The site on this target poses a mixed chemical problem. Its middle is a strand with greasy side chains, which calls for a dry, well-matched surface, but lysines sit around that strand and an aspartate lies at its edge. A binder therefore has to cover oil and answer charge with neighbouring residues, often on the same helix. The target is a VOC domain-containing protein from Gammaproteobacteria, and the binder is a 69-residue minibinder. Nothing here has been tested at the bench: structures and outcomes alike are computed predictions.

Target sequence: MFSLDSIVLYVEDVQRSMAFYAKAFNCEPKLLSPTFAALDFASNVKITLKQTDALTPASTVKGGGTELSIPVTDKEMLDSLFDKWSQQGVEFAQEREESVYGINFVAIDPDGHRIRIFS

Starting binder sequence: GKRYELEYEMVLRIEMPLSAGFKSIEEIFEDAKFEVRHDLGVNADNLRFEYELDEDGKYVIVYVYKEVN

This is the structural model for those sequences.
């Protein structure tokens, strides 16, 4: 069994991504160094942002190939979050869809990393 | 018998903005260890950490050294 020290999202602009997540999750990201920041909205996993061109070892793969999958308590909370993010101008890969299994939507961060909210 | 001087090689220099709200040098060093683990992929517990404030007092500059030999 393994424990994750962190999950690292590759981002083009750390400050831009910090602002996105701060606004979307009403949280306070922490800039640890000019190319590295920690997000604080997930209590059991450290999610971080690293400037893609500052990776060690260097990477030619850009950000955008991830999905954060986040359950919320109920449909009311999901609807509220969707409305909030829509008003903030957040881009969506999938707007709200409801089925017999529940309801979900998929938002996109500035680098194309996906955020799925479901209930 | 052999005598070795302890020699240190700097492996990372981190500019840590004080605006991030660090509450102590201990917290600064723990976050620096986290960045070391990420950037270098090594256990940071055996490394030597030193610090100074930059001239403007807006950053703590953390110097990370590895013992060679």
């Amino acid at each position: 069994m393994f424990s994750l020290d962190s999950i690292v999202l590759y981002v083009e602009d750390v400050q831009r991504s910090m602002a996105f997540y701060a606004k979307a999750f009403n949280c306070e990201p922490k800039l640890l160094s000019p190319t590295f920041a920690a997000l604080d909205f997930a209590s059991n996993v450290k999610i971080t942002l690293k400037q893609t061109d500052a990776l060690t070892p260097a990477s030619t793969v850009k950000g955008g190939g991830t999905e954060l999958s986040i359950p919320v308590t109920d449909k009311e909370m999901l609807d509220s979050l969707f409305d909030k993010w829509s008003q903030q101008g957040v881009e969506f890969a999938q707007e709200r869809e409801e089925s017999v299994y529940g309801i979900n939507f998929v938002a996109i961060d500035p680098d194309g990393h996906r955020i799925r909210i479901f209930s | 018998g052999k005598r070795y001087e302890l020699e240190y090689e700097m492996v990372l220099r981190i500019e840590m903005p004080l605006s991030a709200g660090f509450k102590s040098i201990e917290e600064i060093f723990e976050d620096a260890k986290f960045e070391v683990r990420h950037d270098l992929g090594v256990n940071a517990d055996n490394l030597r950490f030193e610090y100074e404030l930059d001239e403007d007092g807006k950053y703590v500059i953390v110097y990370v050294y590895k013992e060679v030999n």

On the target, L31, L32, S33 and F36 form the central patch, with V8 close by. K30, K46 and K50 supply positive charge, and D5 supplies negative charge. In the starting binder, P17 on strand 1 covers L31, and F22 in the following loop lies against K30 and L32. Helix 1 does most of the rest. Its E27 and D31 form salt bridges with K30, F34 spreads over the central patch, E35 hydrogen-bonds to S33, R37 pairs with D5, H38 rests on V8, F36 and K50, and D39 pairs with K50. This design is the first baseline, and each round is compared with the baseline of the moment.

Round 1 changes I14 on the binder's strand 1. I14→N makes binding much weaker in the model, so the baseline stays. I14 has only slight contact with the target's L32 and S33, and with N14 the model no longer settles on a reliable pose. So little contact hardly explains so large a drop; swapping a greasy side chain for a polar one may instead disturb the binder itself.

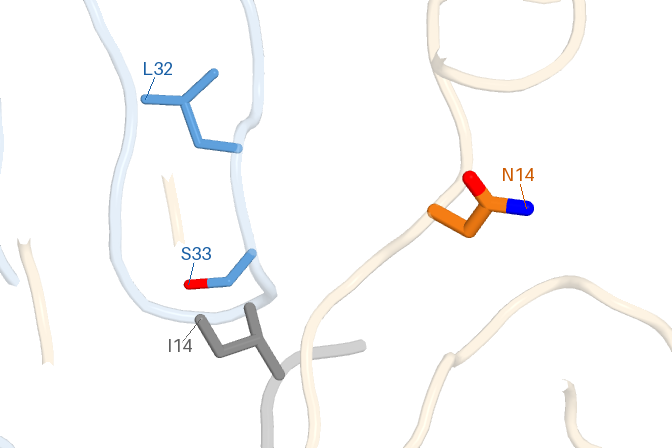
Close-up of I14→N laid onto the earlier design's pose, with the old side chain gray, the new one orange and target residues L32 and S33 blue. Dashes in these pictures mark polar contacts in a single prediction; the text follows the consensus of the predictions, so the two can differ.

Round 2 makes two changes, one on strand 1 and one on helix 1. Binding after E15→D and E35→A is predicted to be about the same, and the baseline is kept. D15 keeps the light contact E15 had with L32, S33 and P34. A35 still touches F36 but gives up the hydrogen bond to S33, and F22 loses its contact with L32. Losing those contacts seems to cost little here, though the paired changes can't be judged separately.

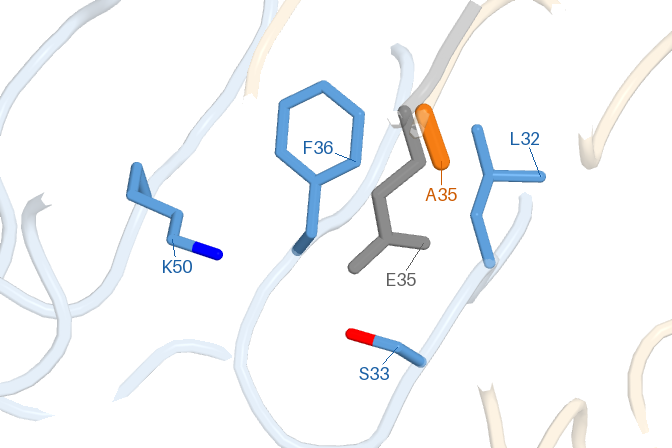
Close-up of E35→A, with target residues L32, S33, F36 and K50.

Round 3 turns to the loop after strand 1. Per the model, F22→W probably boosts affinity for the target, and W22 joins the baseline. Both side chains lie against the same two target residues, K30 and L32, so the contact list alone doesn't separate them. The larger aromatic surface of tryptophan may simply cover this spot better.

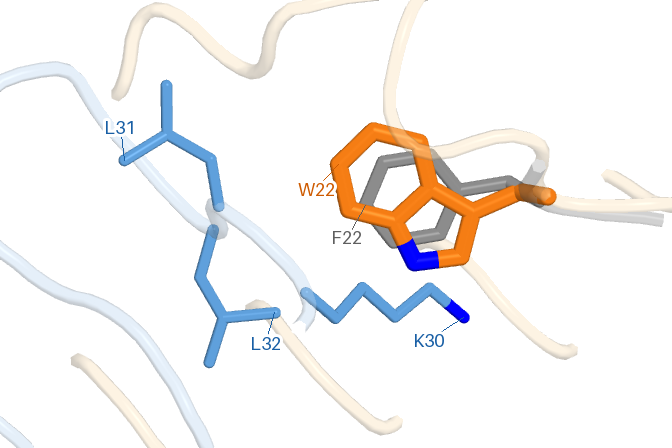
Close-up of F22→W, with target residues K30, L31 and L32.

Round 4 changes a charged position on helix 1. D31→I makes binding weaker, by the model's estimate, and D31 stays in the baseline. D31 does two jobs, forming a salt bridge with K30 and touching L32. I31 keeps the second and loses the first, so the likely cost is a lysine left without its partner.

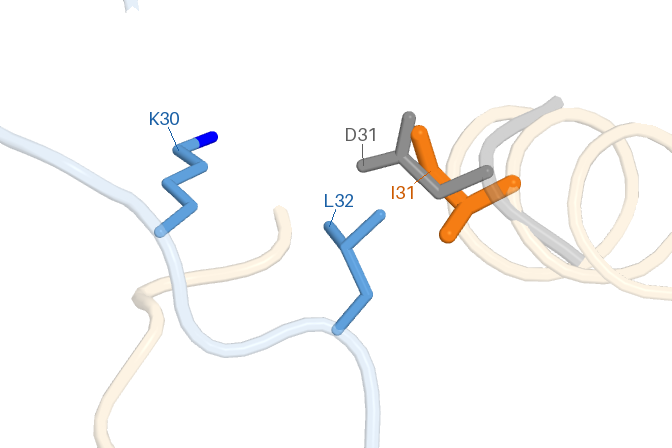
Close-up of D31→I, with target residues K30 and L32.

Round 5 trims the large aromatic in the middle of helix 1. Binding after F34→L is predicted to be about the same, so F34 remains in the baseline. F34 reaches D5, S6, L32, F36, K46 and T48, while L34 keeps only F36 and K46. Elsewhere, E35 gains a salt bridge with K50 and E27 loses its own with K30. These gains and losses may roughly cancel.

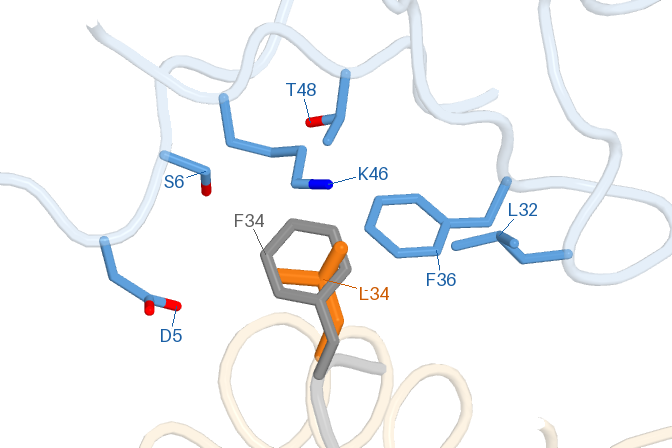
Close-up of F34→L, with target residues D5, S6, L32, F36, K46 and T48.

Round 6 moves to the end of the helix that faces the target's aspartate. Per the model, R37→L probably lowers affinity for the target, and by a wide margin; the baseline is unchanged. R37 forms a salt bridge with D5, and with L37 the predicted pose is no longer dependable. Leucine has no charge to offer D5, which is the probable reason.

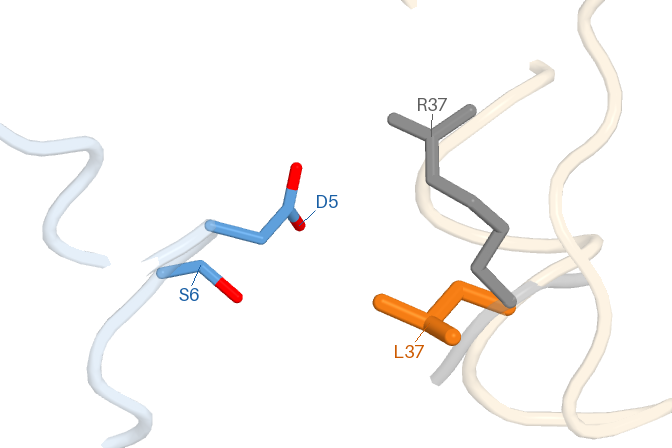
Close-up of R37→L, with target residues D5 and S6.

Round 7 changes the first of the helix's acidic residues. E27→Y makes binding no different, as far as the model can tell, and E27 stays in the baseline. E27 forms a salt bridge with K30, whereas Y27 has no lasting contact with the target. D31 also pairs with K30, which may be why this bridge can be spared.

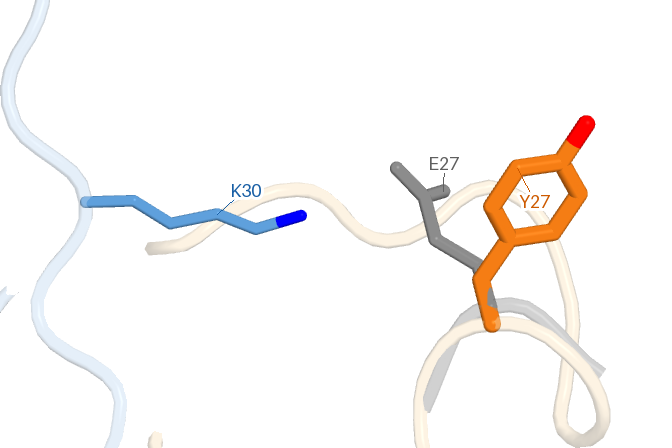
Close-up of E27→Y, with target residue K30.

Round 8 returns to position 34 on helix 1. Binding after F34→N is predicted to be much weaker, and F34 is kept. The broad contact F34 makes, from D5 across L32 and F36 to T48, has no trustworthy replacement, because the model finds no firm pose for N34. A small polar side chain is probably a poor match for this greasy patch, where leucine was tolerated.

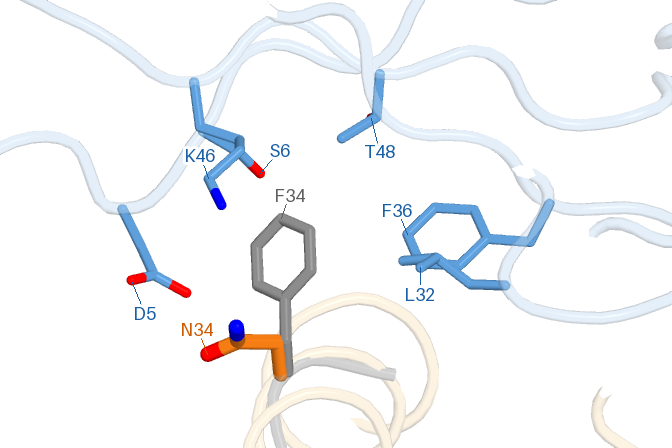
Close-up of F34→N laid onto the earlier design's pose, with target residues D5, S6, L32, F36, K46 and T48.

Round 9 makes two changes on helix 1. Per the model, E35→L together with R37→Y probably lowers affinity for the target sharply, and neither is carried forward. Before the changes, E35 hydrogen-bonds to S33 and touches F36, while R37 pairs with D5. Afterwards, neither new side chain has a reliable placement. Two charged residues are lost at once, and this round can't say how much each one matters.

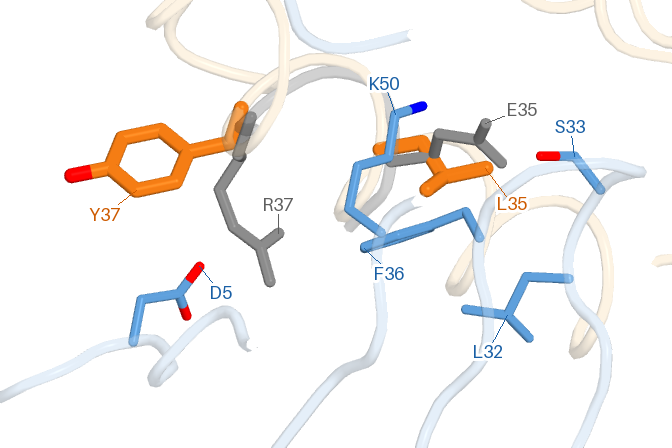
Close-up of E35→L and R37→Y laid onto the earlier design's pose, with target residues D5, L32, S33, F36 and K50.

Round 10 pairs a strand 1 change with one on helix 1. L12→M and F34→L make binding stronger in the model's ranking, and both enter the baseline. Neither L12 nor M12 has a lasting contact with the target. L34 again touches F36 and K46 in place of F34's wider reach, and E35 again gains a salt bridge with K50. F34→L alone was about neutral on this same baseline, so the gain appears to need M12, alone or in combination. The contacts don't show why.

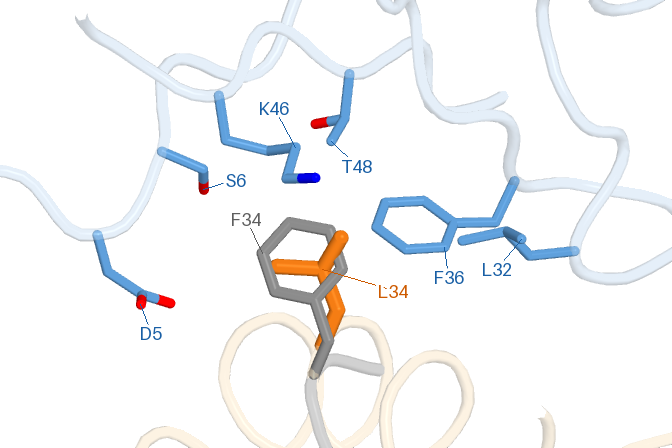
Close-up of F34→L, with target residues D5, S6, L32, F36, K46 and T48.

Round 11 revisits position 31 on helix 1. Binding after D31→L is predicted to be much weaker, so D31 stays. L31 still touches L32 but has no salt bridge with K30. The backbones of A20 and G21 pick up hydrogen bonds to K30, yet these don't appear to make up for the loss. As with isoleucine here, a greasy side chain probably can't replace the negative charge.

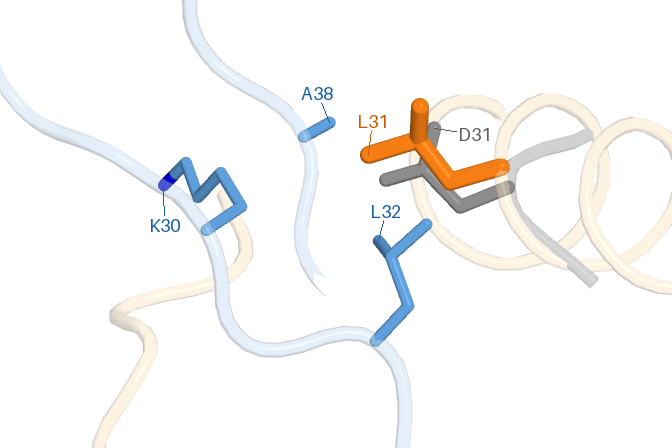
Close-up of D31→L, with target residues K30, L32 and A38.

Round 12 puts a large aromatic at position 34, where the baseline now has leucine. Per the model, L34→W probably does not alter affinity for the target much either way, and L34 is kept. W34 holds on to F36 and K46 and adds D5 and S6. The extra reach brings no clear predicted benefit, and the contacts don't say why.

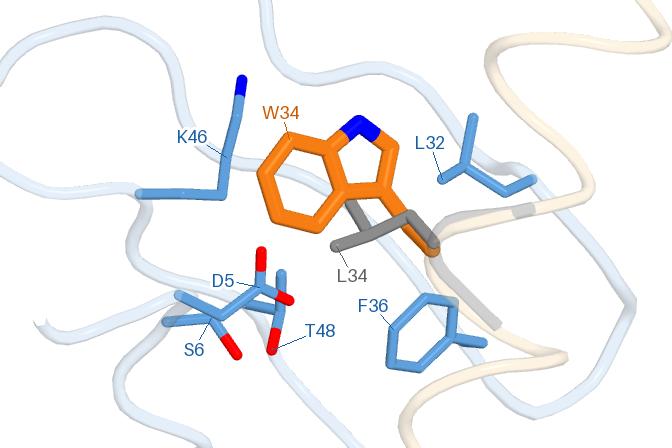
Close-up of L34→W, with target residues D5, S6, L32, F36, K46 and T48.

Round 13 changes position 37 on its own. R37→Y makes binding much weaker, the model predicts, and the baseline keeps R37. R37 both touches D5 and forms a salt bridge with it; Y37 leaves the model without a dependable pose. Tyrosine is polar and large but carries no positive charge, so charge is again the likely issue.

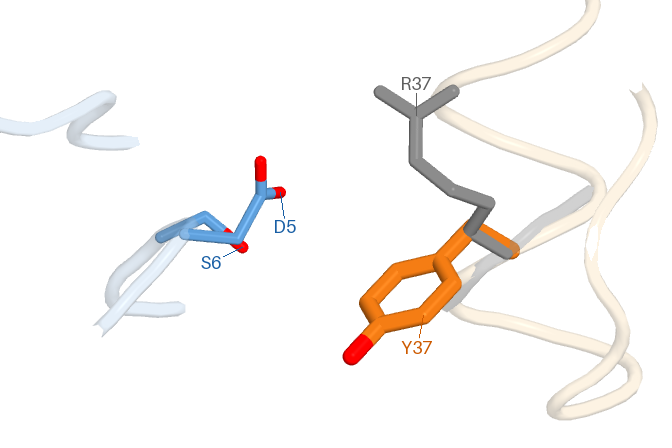
Close-up of R37→Y, with target residues D5 and S6.

Round 14 makes a small change in the loop before W22. Binding after A20→S is predicted to be stronger, and S20 joins the baseline. A20 rests against K30. The side chain of S20 hydrogen-bonds to the backbone of L31, something alanine's side chain can't do, and that added bond may account for the gain.

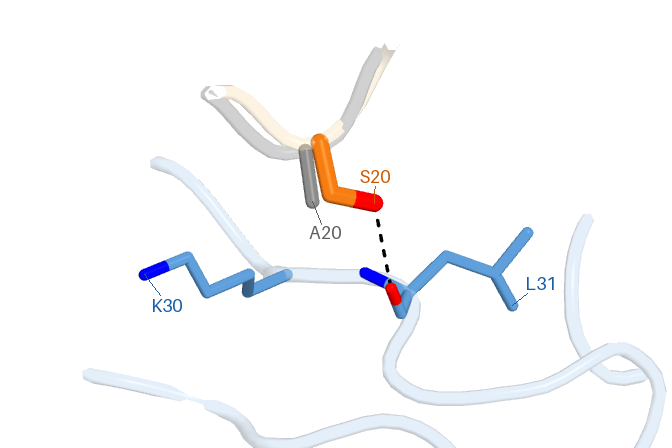
Close-up of A20→S, with target residues K30 and L31.

Round 15 reverses the charge at position 35 on helix 1. Per the model, E35→R probably lowers affinity for the target by a large amount, and E35 stays. E35 hydrogen-bonds to S33, touches F36 and pairs with K50. R35 instead hydrogen-bonds to the backbone of L32 and lies against L32 and S33. L34 gains L32, but P17 and S20 lose L31, and W22 loses L32. A positive side chain near K50 is probably unfavorable.

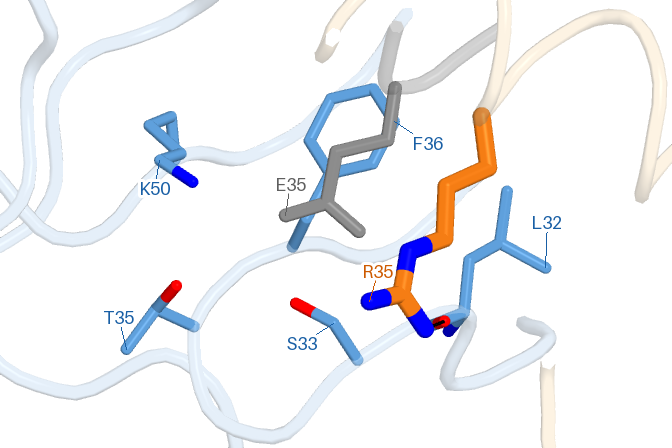
Close-up of E35→R, with target residues L32, S33, T35, F36 and K50.

Round 16 keeps the negative charge at position 35 but shortens the side chain. E35→D makes binding weaker, on the model's reckoning, and the baseline is unchanged. D35 still touches F36 but has neither the hydrogen bond to S33 nor the salt bridge with K50. The shorter side chain may not reach these partners.

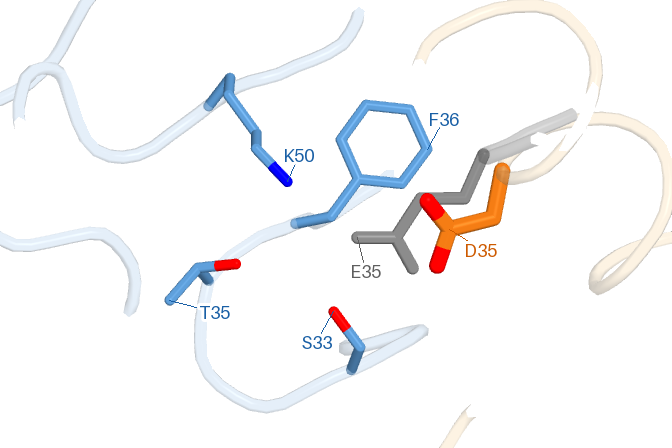
Close-up of E35→D, with target residues S33, T35, F36 and K50.

Round 17 changes the helix 1 residue that faces V8. Binding after H38→V is predicted to be stronger, and V38 enters the baseline. H38 touches V8, F36 and K50, while V38 keeps V8 and F36 and lets K50 go. A greasy side chain probably suits these two greasy neighbours better.

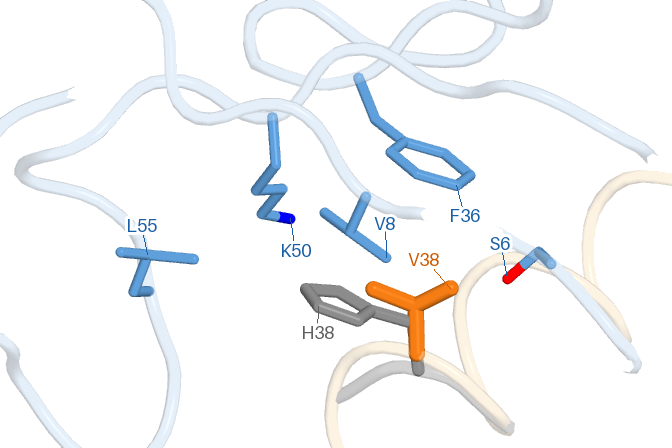
Close-up of H38→V, with target residues S6, V8, F36, K50 and L55.

Round 18 makes one change on strand 1 and one on helix 1. Per the model, P17→M with R37→M probably lowers affinity for the target severely, and neither is kept. P17 covers L31 and R37 pairs with D5; with both replaced, no dependable pose remains. Losing the arginine's charge may be enough, given the single changes at position 37, but the effect of P17→M is unresolved.

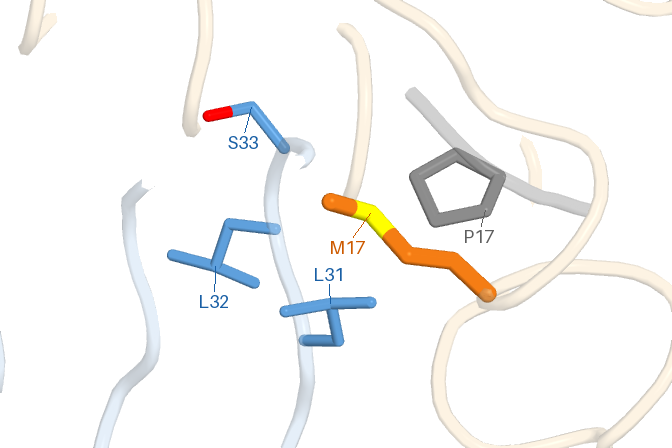
Close-up of P17→M laid onto the earlier design's pose, with target residues L31, L32 and S33.

The best design overall is therefore the round 17 baseline, carrying L12→M, A20→S, F22→W, F34→L and H38→V. It is predicted to bind far better than the starting design, and its modelled interface is a confident one.

Final binder sequence: GKRYELEYEMVMRIEMPLSSGWKSIEEIFEDAKLEVRVDLGVNADNLRFEYELDEDGKYVIVYVYKEVN

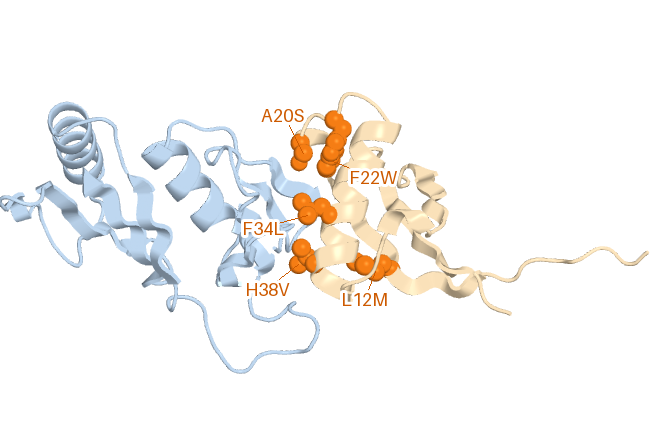
The whole final complex, with the target pale blue, the binder pale orange and the side chains that differ from the start shown as orange spheres.

Taken together, the predictions favor a binder that keeps its charges at the edges and its greasy side chains over the strand. Position 37 wants a positive charge for D5: arginine serves, while leucine and tyrosine each fail alone. Position 31 wants a negative charge for K30, since isoleucine and leucine keep the contact with L32 and still lose out. Position 35 favors glutamate, which reaches both S33 and K50 in the final design. Aspartate is weaker there and arginine much worse; alanine passed in an early pairing, before the K50 bridge had formed, and leucine was never tried alone. D39 also pairs with K50, but it was never changed.

Over the greasy patch, position 34 accepts phenylalanine, leucine or tryptophan but not asparagine, and position 38 favors valine over histidine. In the loop, tryptophan at 22 and serine at 20 are the favored choices beside K30 and L31. P17 covers L31 in the final design, though its own worth is untested. E27 looks replaceable, while I14 is best left greasy despite its slight contact with the target. What to avoid, on these predictions, is an uncharged residue facing D5, a greasy one in place of the partner for K30, a positive one beside K50, or a small polar one in the middle of the patch.